The target was a DUF3310 domain-containing protein from Geobacteraceae.

Target sequence: MAKKPSKKQAPEPFMEPESDEHFAYIAGYTSGGAPYGITWEEQEEIERRAVVKNSVTPPEQKEPVSLNDIVQEMQIISDTMTVYFQRSTGKFIMVTDEYKYAAESDAPLDDRPEWEQEIIRETAEFLAKEDNGDNVPLPTRYDIHEYAIMERFCFTVENHKIANDLFRSIAGKGAFRRFKETLHRHGIEKSWYAYKDEAYKEIAREWCEDHGITWQD

Starting nanobody, numbered sequentially along the chain: QVQLVESGGGLVQAGGSLRLSCAASGRISSSYALAWFRQAPGKEREFVAAVSSDGKTFYADSVKGRFTISRDNAKNTVFLQMNSLKPEDTAVYYCAAVSLSLLPNPPDTPAYWGQGTQVTVSS

Folding the sequences together gives this model.
């Protein structure tokens, strides 16, 4: 019998990936010979989403945002909340996980005080709105990496005895409390807070640049 | 830093009225409301009323219809008009700057708190 074709189709000179009437891209075949991959419908949806994404322009920012205001918001963020900068108004909006989950829940709200029901309703309205990039989440605690800032500060301390005390203070559980106590004992709190402020400003500036947000000072 | 200074507390007869004021200094995040809390002896601090930066008002059920919160954005001042006062309203009243999303029991940080003003309602 003549040579059977390769299991992989040999490409013609500069051939596109394999396709057929159902698949825009065939990634392979099952042991039974059925193709799998990306269908024409899936490929069209991918291309449609790419076009829509590229055609949306976020609302314009009217005034530069204060870098100090961004840093102030970054210092209050916890793992259980998100703070958004709204381009169109220049305002900050906080949404806690508790009220987000309540707003997304089907559970009745009747047992909550009327004022709390109103807050949850407003949260639901905010979450449901298509904002076209108007609401930009601020850096999270993950993005800030405060432990890393503390560690870098320790490397800047010229007095070796103090630096060693600081390095020991940040090891293990309870690091933030011990670090603060050690700073106080050595009288260098002002140096730390200046260092932290500049580190937070660097993060805020990068965040602004990444999102096309104009800042001042 | 944000500093909050309350005034207007005092002694009043049941059924009477008082007006509390709170002047805020420094920059307050637009994500924050200005609010009043109160703490009676031996009790936990409780939410009373709040006004958002957009002027929306929120009231605890126990004071709704009797208390009115208002805000003068130009002076960064919040007021609490307390009418039809009851002995149960006796408490230290605290002004706060806090996100509504942190209610009813905001932590001492990141909220900002005033020193408090005493309100005593005699029977």

Nothing was measured in the lab, so every structure and outcome here is a computed prediction.

Round 1 combined R27K, S53R and K56N, and predicted affinity decreased sharply from that of the starting design. The binder's Arg27 in CDR1 and Lys56 in CDR2 had formed salt bridges with target Asp69 and Glu122, while Ser53 grazed target Lys91. The variant could not be placed reliably. Losing a charge pair and putting arginine near a lysine may both have hurt.

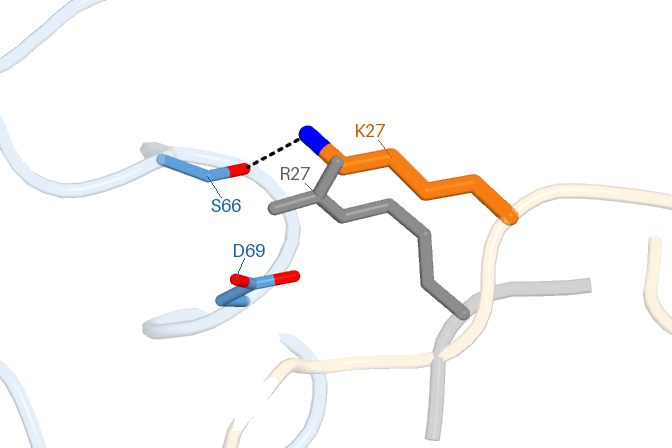
R27K beside target Ser66 and Asp69, with the old side chain in gray, the new one in orange and target residues in blue. In every panel, a dashed line is a polar contact in that particular model; the discussion ignores those that don't recur across predictions.

In round 2, F58Y and P110G were predicted to improve binding. Phe58 in CDR2 had rested against target Glu118 and Ile119. Tyrosine kept both contacts, added Trp115 and hydrogen-bonded to Glu122, a natural partner for its hydroxyl. In CDR3, Gly110 gave up most of proline's contact with target Ile76. The hydroxyl is a plausible source of the gain, though neither swap was tested alone. Both were carried forward as the running best.

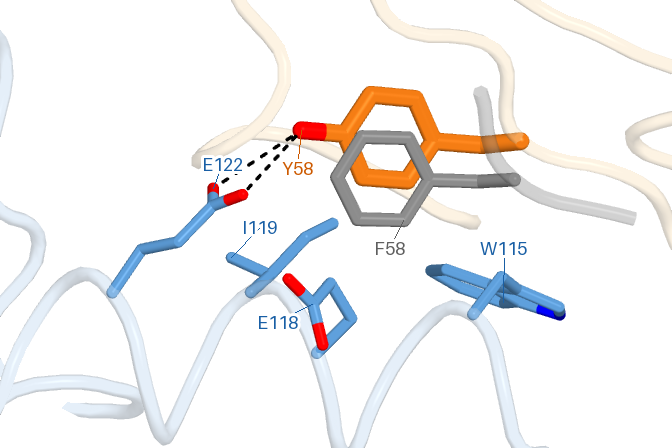
F58Y among target Trp115, Glu118, Ile119 and Glu122.

Round 3 tried S31D, Y32V and K56R, which were predicted to impair binding severely. No dependable pose emerged. The binder's Ser31 had hydrogen-bonded to target Glu73, so aspartate probably brought like charges together. Valine may have been too short to replace Tyr32 against target Ile76, while arginine preserved the charge facing target Glu118 and Glu122.

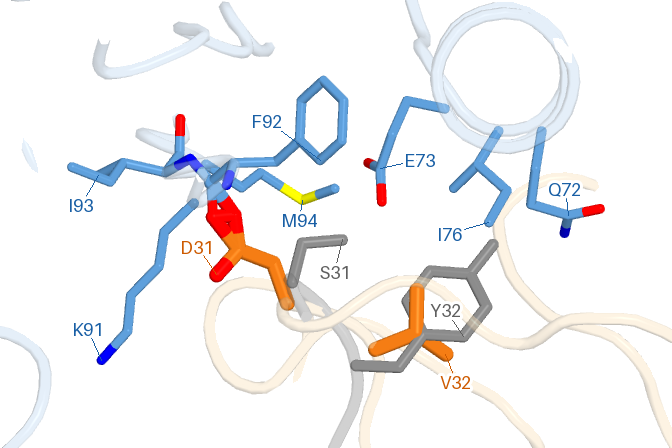
S31D and Y32V with target Gln72, Glu73, Ile76 and the stretch from Lys91 to Met94.

With Y59M and L102I in round 4, predicted affinity fell steeply. Binder position 59 only brushed target Trp115 with either residue. In CDR3, Leu102 had lain against target Met94, whereas isoleucine merely skimmed Met81 and Thr96. The neighbouring Ser101 also lost its packing on target Met94 and its backbone hydrogen bond to Thr96. Branching close to the backbone may have shifted the loop.

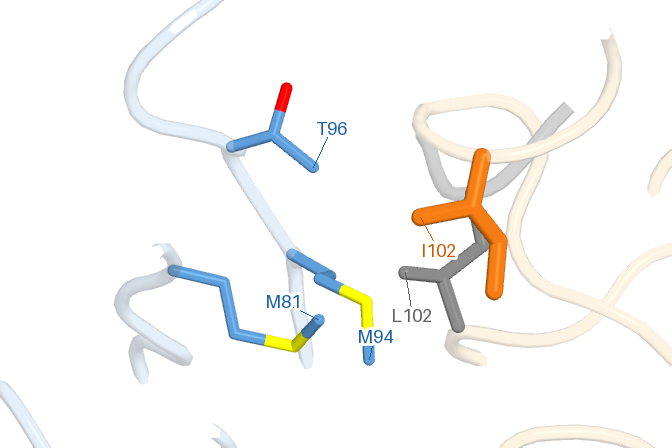
L102I near target Met81, Met94 and Thr96.

Round 5 made the single swap S99I, and predicted affinity decreased greatly. This CDR3 residue kept its contact with target Met94 and added Ile76. However, the binder's Ser101 lost its hold on Met94, and Ser31 came away from target Phe92. The extra bulk seems to have pushed both loops off the target's strand, outweighing the new hydrophobic contact.

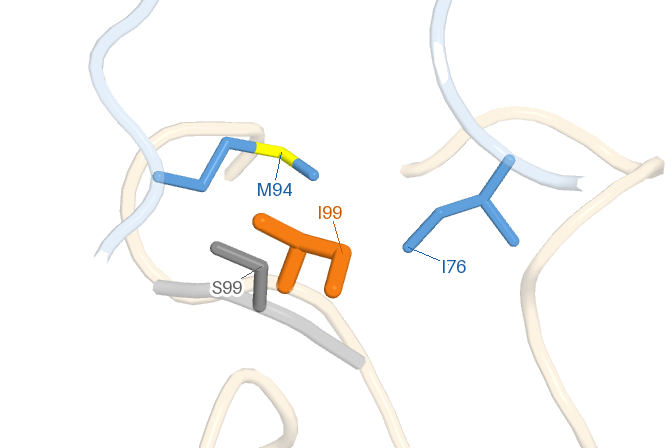
S99I with target Ile76 and Met94.

Y32R, S101R and L102N, in round 6, were predicted to impair binding heavily. The binder's Tyr32 had covered target Ile76, and Ser101 and Leu102 had met target Met94, with Ser101 also hydrogen-bonding along that strand. The new pose was too uncertain to interpret, but two arginines and an asparagine were probably a poor match for these largely hydrophobic patches.

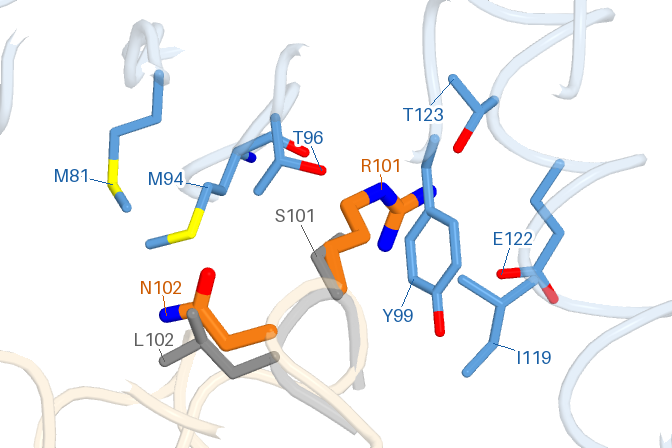
S101R and L102N amid target residues including Met81, Met94, Thr96 and Tyr99.

Round 7 paired S30A with Y112F, and predicted affinity decreased. Ser30 in CDR1 had touched target Lys91 and hydrogen-bonded to the Phe92 backbone, while alanine made no lasting contact. In CDR3, Phe112 traded tyrosine's hydrogen bond to target Gln72 for broader packing across Gln72, Gln75 and Ile76. Each swap removed a hydroxyl, and either loss could account for the decline.

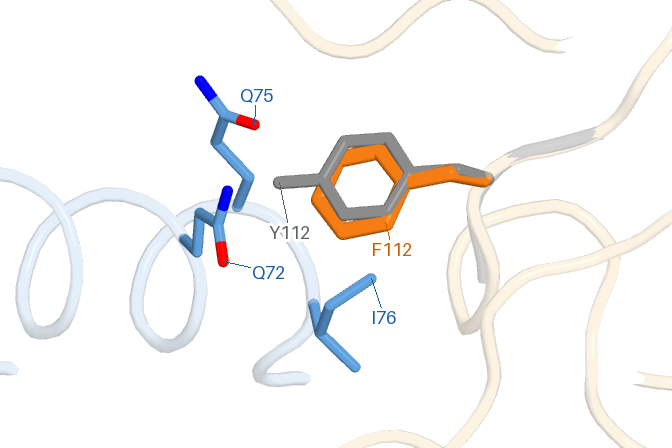
Y112F by target Gln72, Gln75 and Ile76, with the old binder superimposed on the new pose.

A large decrease in predicted affinity followed Y58V, S101I and L103V in round 8. The binder's Val58 retained only target Trp115, losing Glu118, Ile119 and the hydrogen bond to Glu122. Ile101 reached target Tyr99 and Ile119 but gave up serine's hydrogen bonds to Met94 and Thr96. Val103 lost the backbone bond to target Tyr99 and scarcely reached Trp115. The added packing apparently could not make up for these losses.

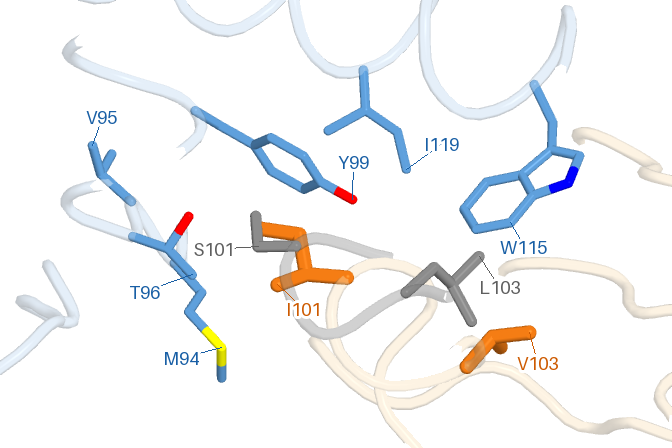
S101I and L103V with target Met94, Val95, Thr96, Tyr99, Trp115 and Ile119.

Round 9 changed CDR1 with I28N, S29L and S31V, and was predicted to impair binding greatly. Both serines had hydrogen-bonded to target Glu73, which hydrophobic side chains cannot do, while Ile28 had only grazed target Gln72. The binder adopted a different pose, with Asn28 at target Thr96 and Tyr99, and Val31 on target Met81 and Met94. The serines may therefore help set its orientation.

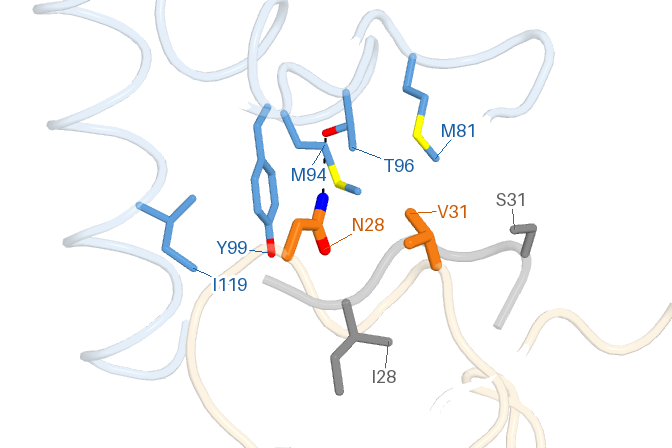
S31V and I28N near target Met81, Met94, Thr96 and Tyr99, with the old binder overlaid on the new pose.

In round 10, Y32H, Y58P and L103K sharply decreased predicted affinity. The complex could not be modelled with confidence. The swaps replaced side chains that had leaned on target Ile76 and Trp115. Proline cannot supply Tyr58's hydrogen bond to target Glu122 and may have distorted CDR2, while lysine introduced charge at a hydrophobic contact.

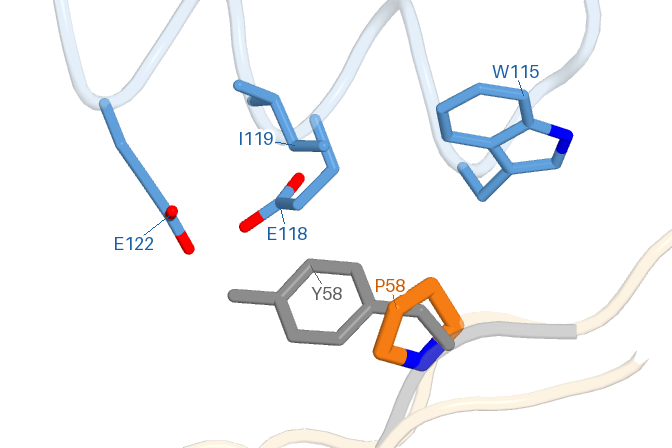
Y58P against target Trp115, Glu118, Ile119 and Glu122, with the variant placed on the earlier design's pose.

Round 11 brought R27F, Y32F and S101I, together predicted to impair binding severely. The binder's Phe27 still touched target Asp69 but could form no salt bridge. Phe32 kept target Ile76 and added Gln72. Ile101 again exchanged hydrogen bonds for packing, and the binder's Ser30 and Ser31 lost their contacts with target Phe92. The missing polar interactions offer a likely explanation, though this round isolated none of the swaps.

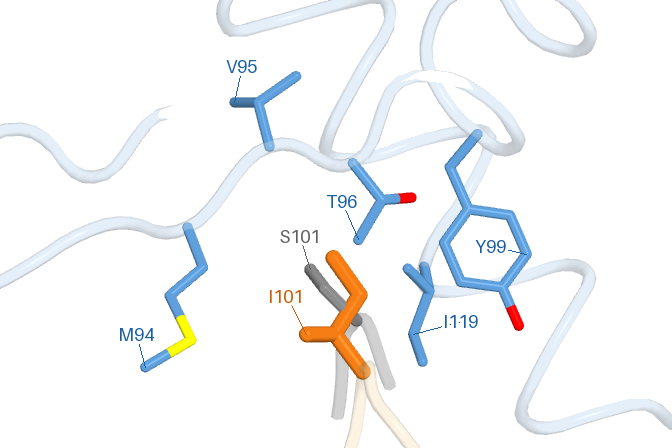
S101I among target Met94, Val95, Thr96, Tyr99 and Ile119.

Predicted affinity dropped steeply with R27Y, Y58S and L102I in round 12. No trustworthy pose was found. Tyrosine removed the binder's charge opposite target Asp69, and serine removed the ring that had spanned target Trp115, Glu118 and Ile119. L102I had now appeared in two much poorer variants, though never alone.

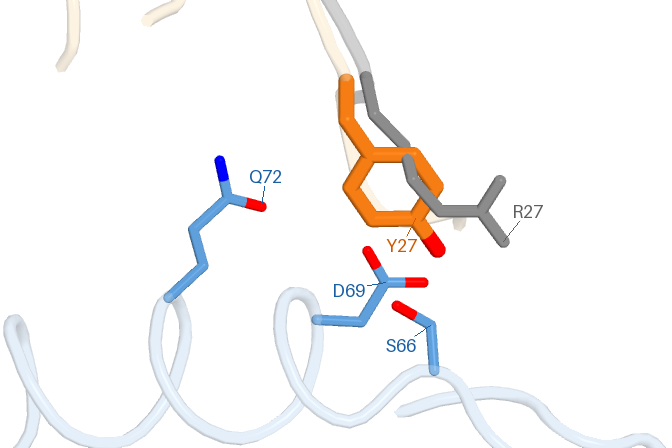
R27Y near target Ser66, Asp69 and Gln72, with the variant overlaid on the earlier design's pose.

Round 13 tested Y58G and T109I, which were predicted to impair binding by a wide margin. The binder's placement was again unresolved. Its Thr109 had hardly touched target Ile76, so the likelier cause was the loss of the whole Tyr58 side chain, with its packing and its hydrogen bond to the target helix.

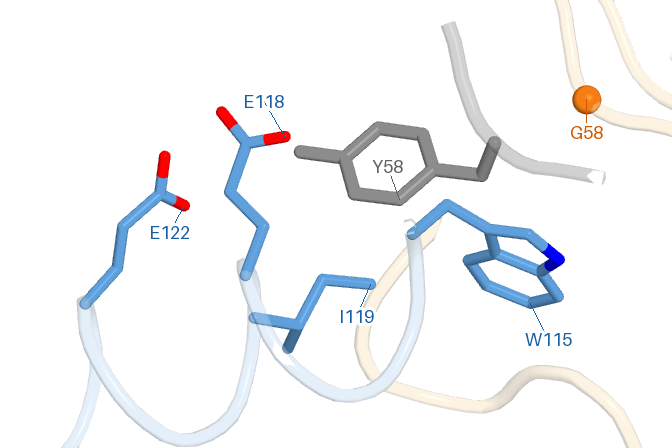
Y58G opposite target Trp115, Glu118, Ile119 and Glu122.

In round 14, Y32F alone increased predicted affinity. The ring stayed on target Ile76 and also met Gln72. Nearby, the binder's Ser29 gained contact with target Asp69, and Ser31 gained a backbone hydrogen bond to target Glu73. Removing the hydroxyl may have let CDR1 settle closer to this helix, and the result suggests that round 11 suffered from its other swaps. Phe32 joined the running best.

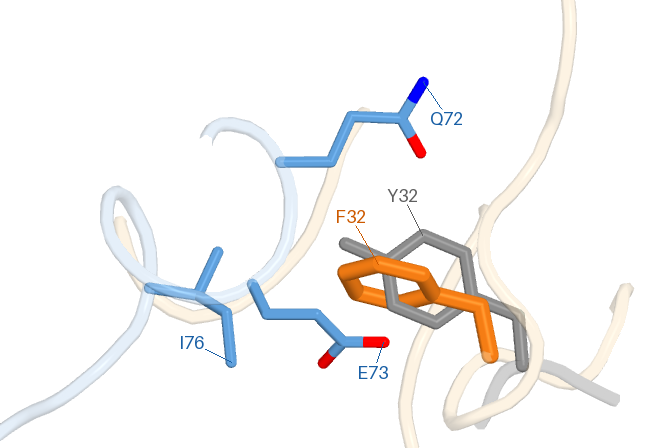
Y32F beside target Gln72, Glu73 and Ile76.

Round 15 combined S53D, S101Q and T109D, and was predicted to improve binding. The binder's Ser53 had lacked a steady partner, but aspartate formed a salt bridge with target Lys91. Gln101 lost serine's hydrogen bond to the target's Met94 backbone, yet extended its packing to Val95 and Tyr99 and added hydrogen bonds to Thr96 and Thr123. Glutamine apparently offered reach together with the polar tip that isoleucine lacked. Binder position 109 remained at the fringe. All three swaps entered the running best, with their individual shares unknown.

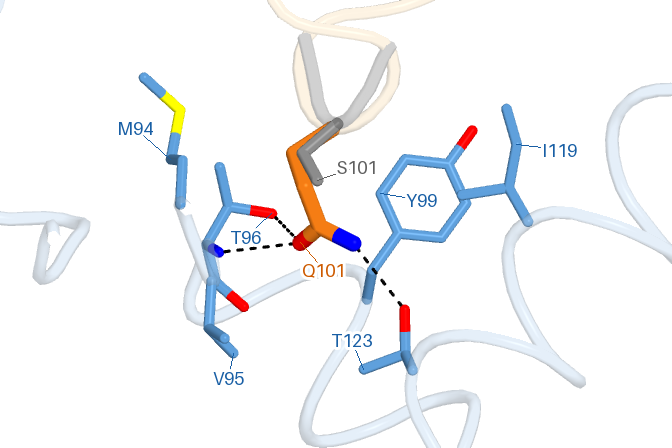
S101Q surrounded by target Met94, Val95, Thr96, Tyr99, Ile119 and Thr123.

Round 16 made the reversal D109T, and predicted affinity was essentially unchanged. Aspartate had only skimmed target Gln75 and Ile76, and threonine likewise just brushed Ile76. This points to S53D, S101Q or both as the source of the previous gain. The running best kept Asp109.

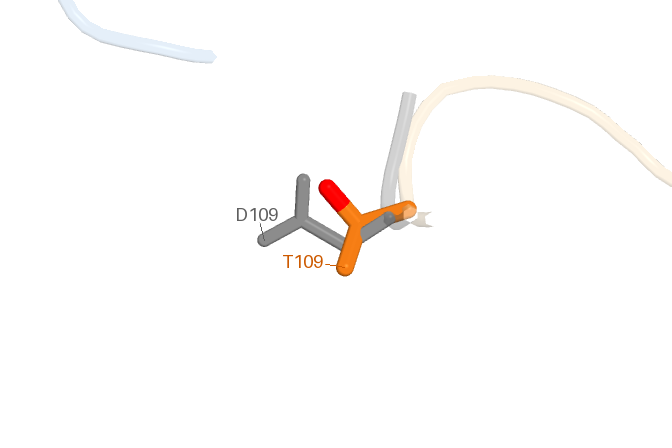
D109T, with no target residue near enough to be drawn.

S29F and L100F, in round 17, were predicted to impair binding greatly. The binder's Phe29 lay against target Gln72, Glu73 and Ile76 but lost serine's hydrogen bonds to the first two. Its neighbours Arg27 and Ser31 also lost backbone bonds to that helix. In CDR3, Phe100 touched target Ile119 just as leucine had, so disruption of CDR1 seems the likelier cause.

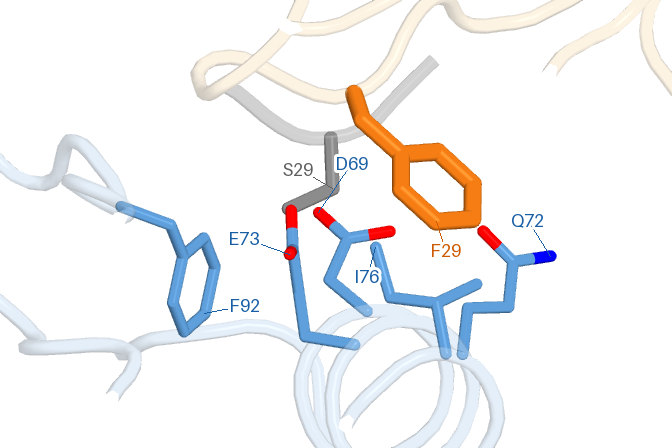
S29F with target Asp69, Gln72, Glu73, Ile76 and Phe92.

Round 18 tried L100Q, which left predicted affinity about level. Glutamine rested on target Ile119 as leucine had, suggesting that this contact does not require a fully hydrophobic side chain. The running best retained Leu100.

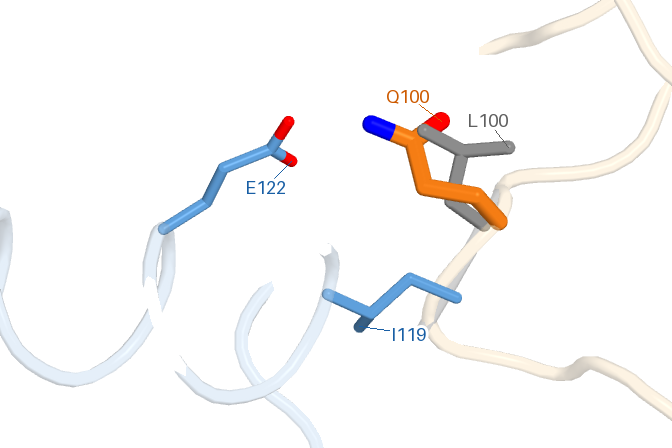
L100Q near target Ile119 and Glu122.

The best design overall came from round 15 and carried Y32F, S53D, F58Y, S101Q, T109D and P110G. Its predicted affinity was far above that of the starting nanobody, and its interface was modelled with confidence.

Final sequence: QVQLVESGGGLVQAGGSLRLSCAASGRISSSFALAWFRQAPGKEREFVAAVSDDGKTYYADSVKGRFTISRDNAKNTVFLQMNSLKPEDTAVYYCAAVSLQLLPNPPDDGAYWGQGTQVTVSS

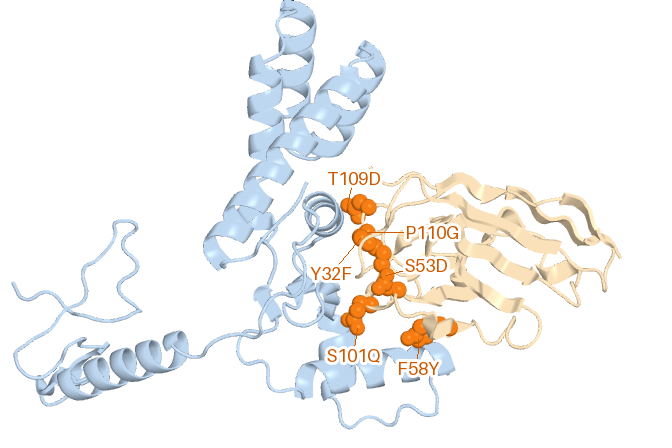
The whole final complex, with the target in pale blue, the binder in pale orange and side chains that differ from the start as orange spheres.

Against this target, the predictions favored a binder that combines hydrogen bonds and matched charges with a few well-placed hydrophobic groups. In CDR1, that meant Arg27 opposite target Asp69, small polar serines at 29 to 31 for target Gln72, Glu73 and the Phe92 backbone, and Phe32 on target Ile76. In CDR2, it meant an acid at 53 facing target Lys91, a base at 56 facing target Glu118 and Glu122, and Tyr58 offering its ring to target Trp115 and its hydroxyl to Glu122.

In CDR3, the favored pattern was a small residue at 99 beside target Met94, glutamine at 101 reaching target Thr96 and Thr123, leucines at 102 and 103 on target Met94 and Trp115, and Tyr112 hydrogen-bonding at target Gln72 and Gln75. Binder position 100 tolerated leucine or glutamine, and 109 threonine or aspartate.

The predictions disfavored extra bulk at binder position 99. On less direct evidence, since the swaps came in groups, they also argued against hydrophobic replacements for the CDR1 serines, removing the charge at 27 or the ring at 58, and β-branched residues at 101 to 103. Added packing repeatedly came with lower predicted affinity when hydrogen bonds were lost and not replaced.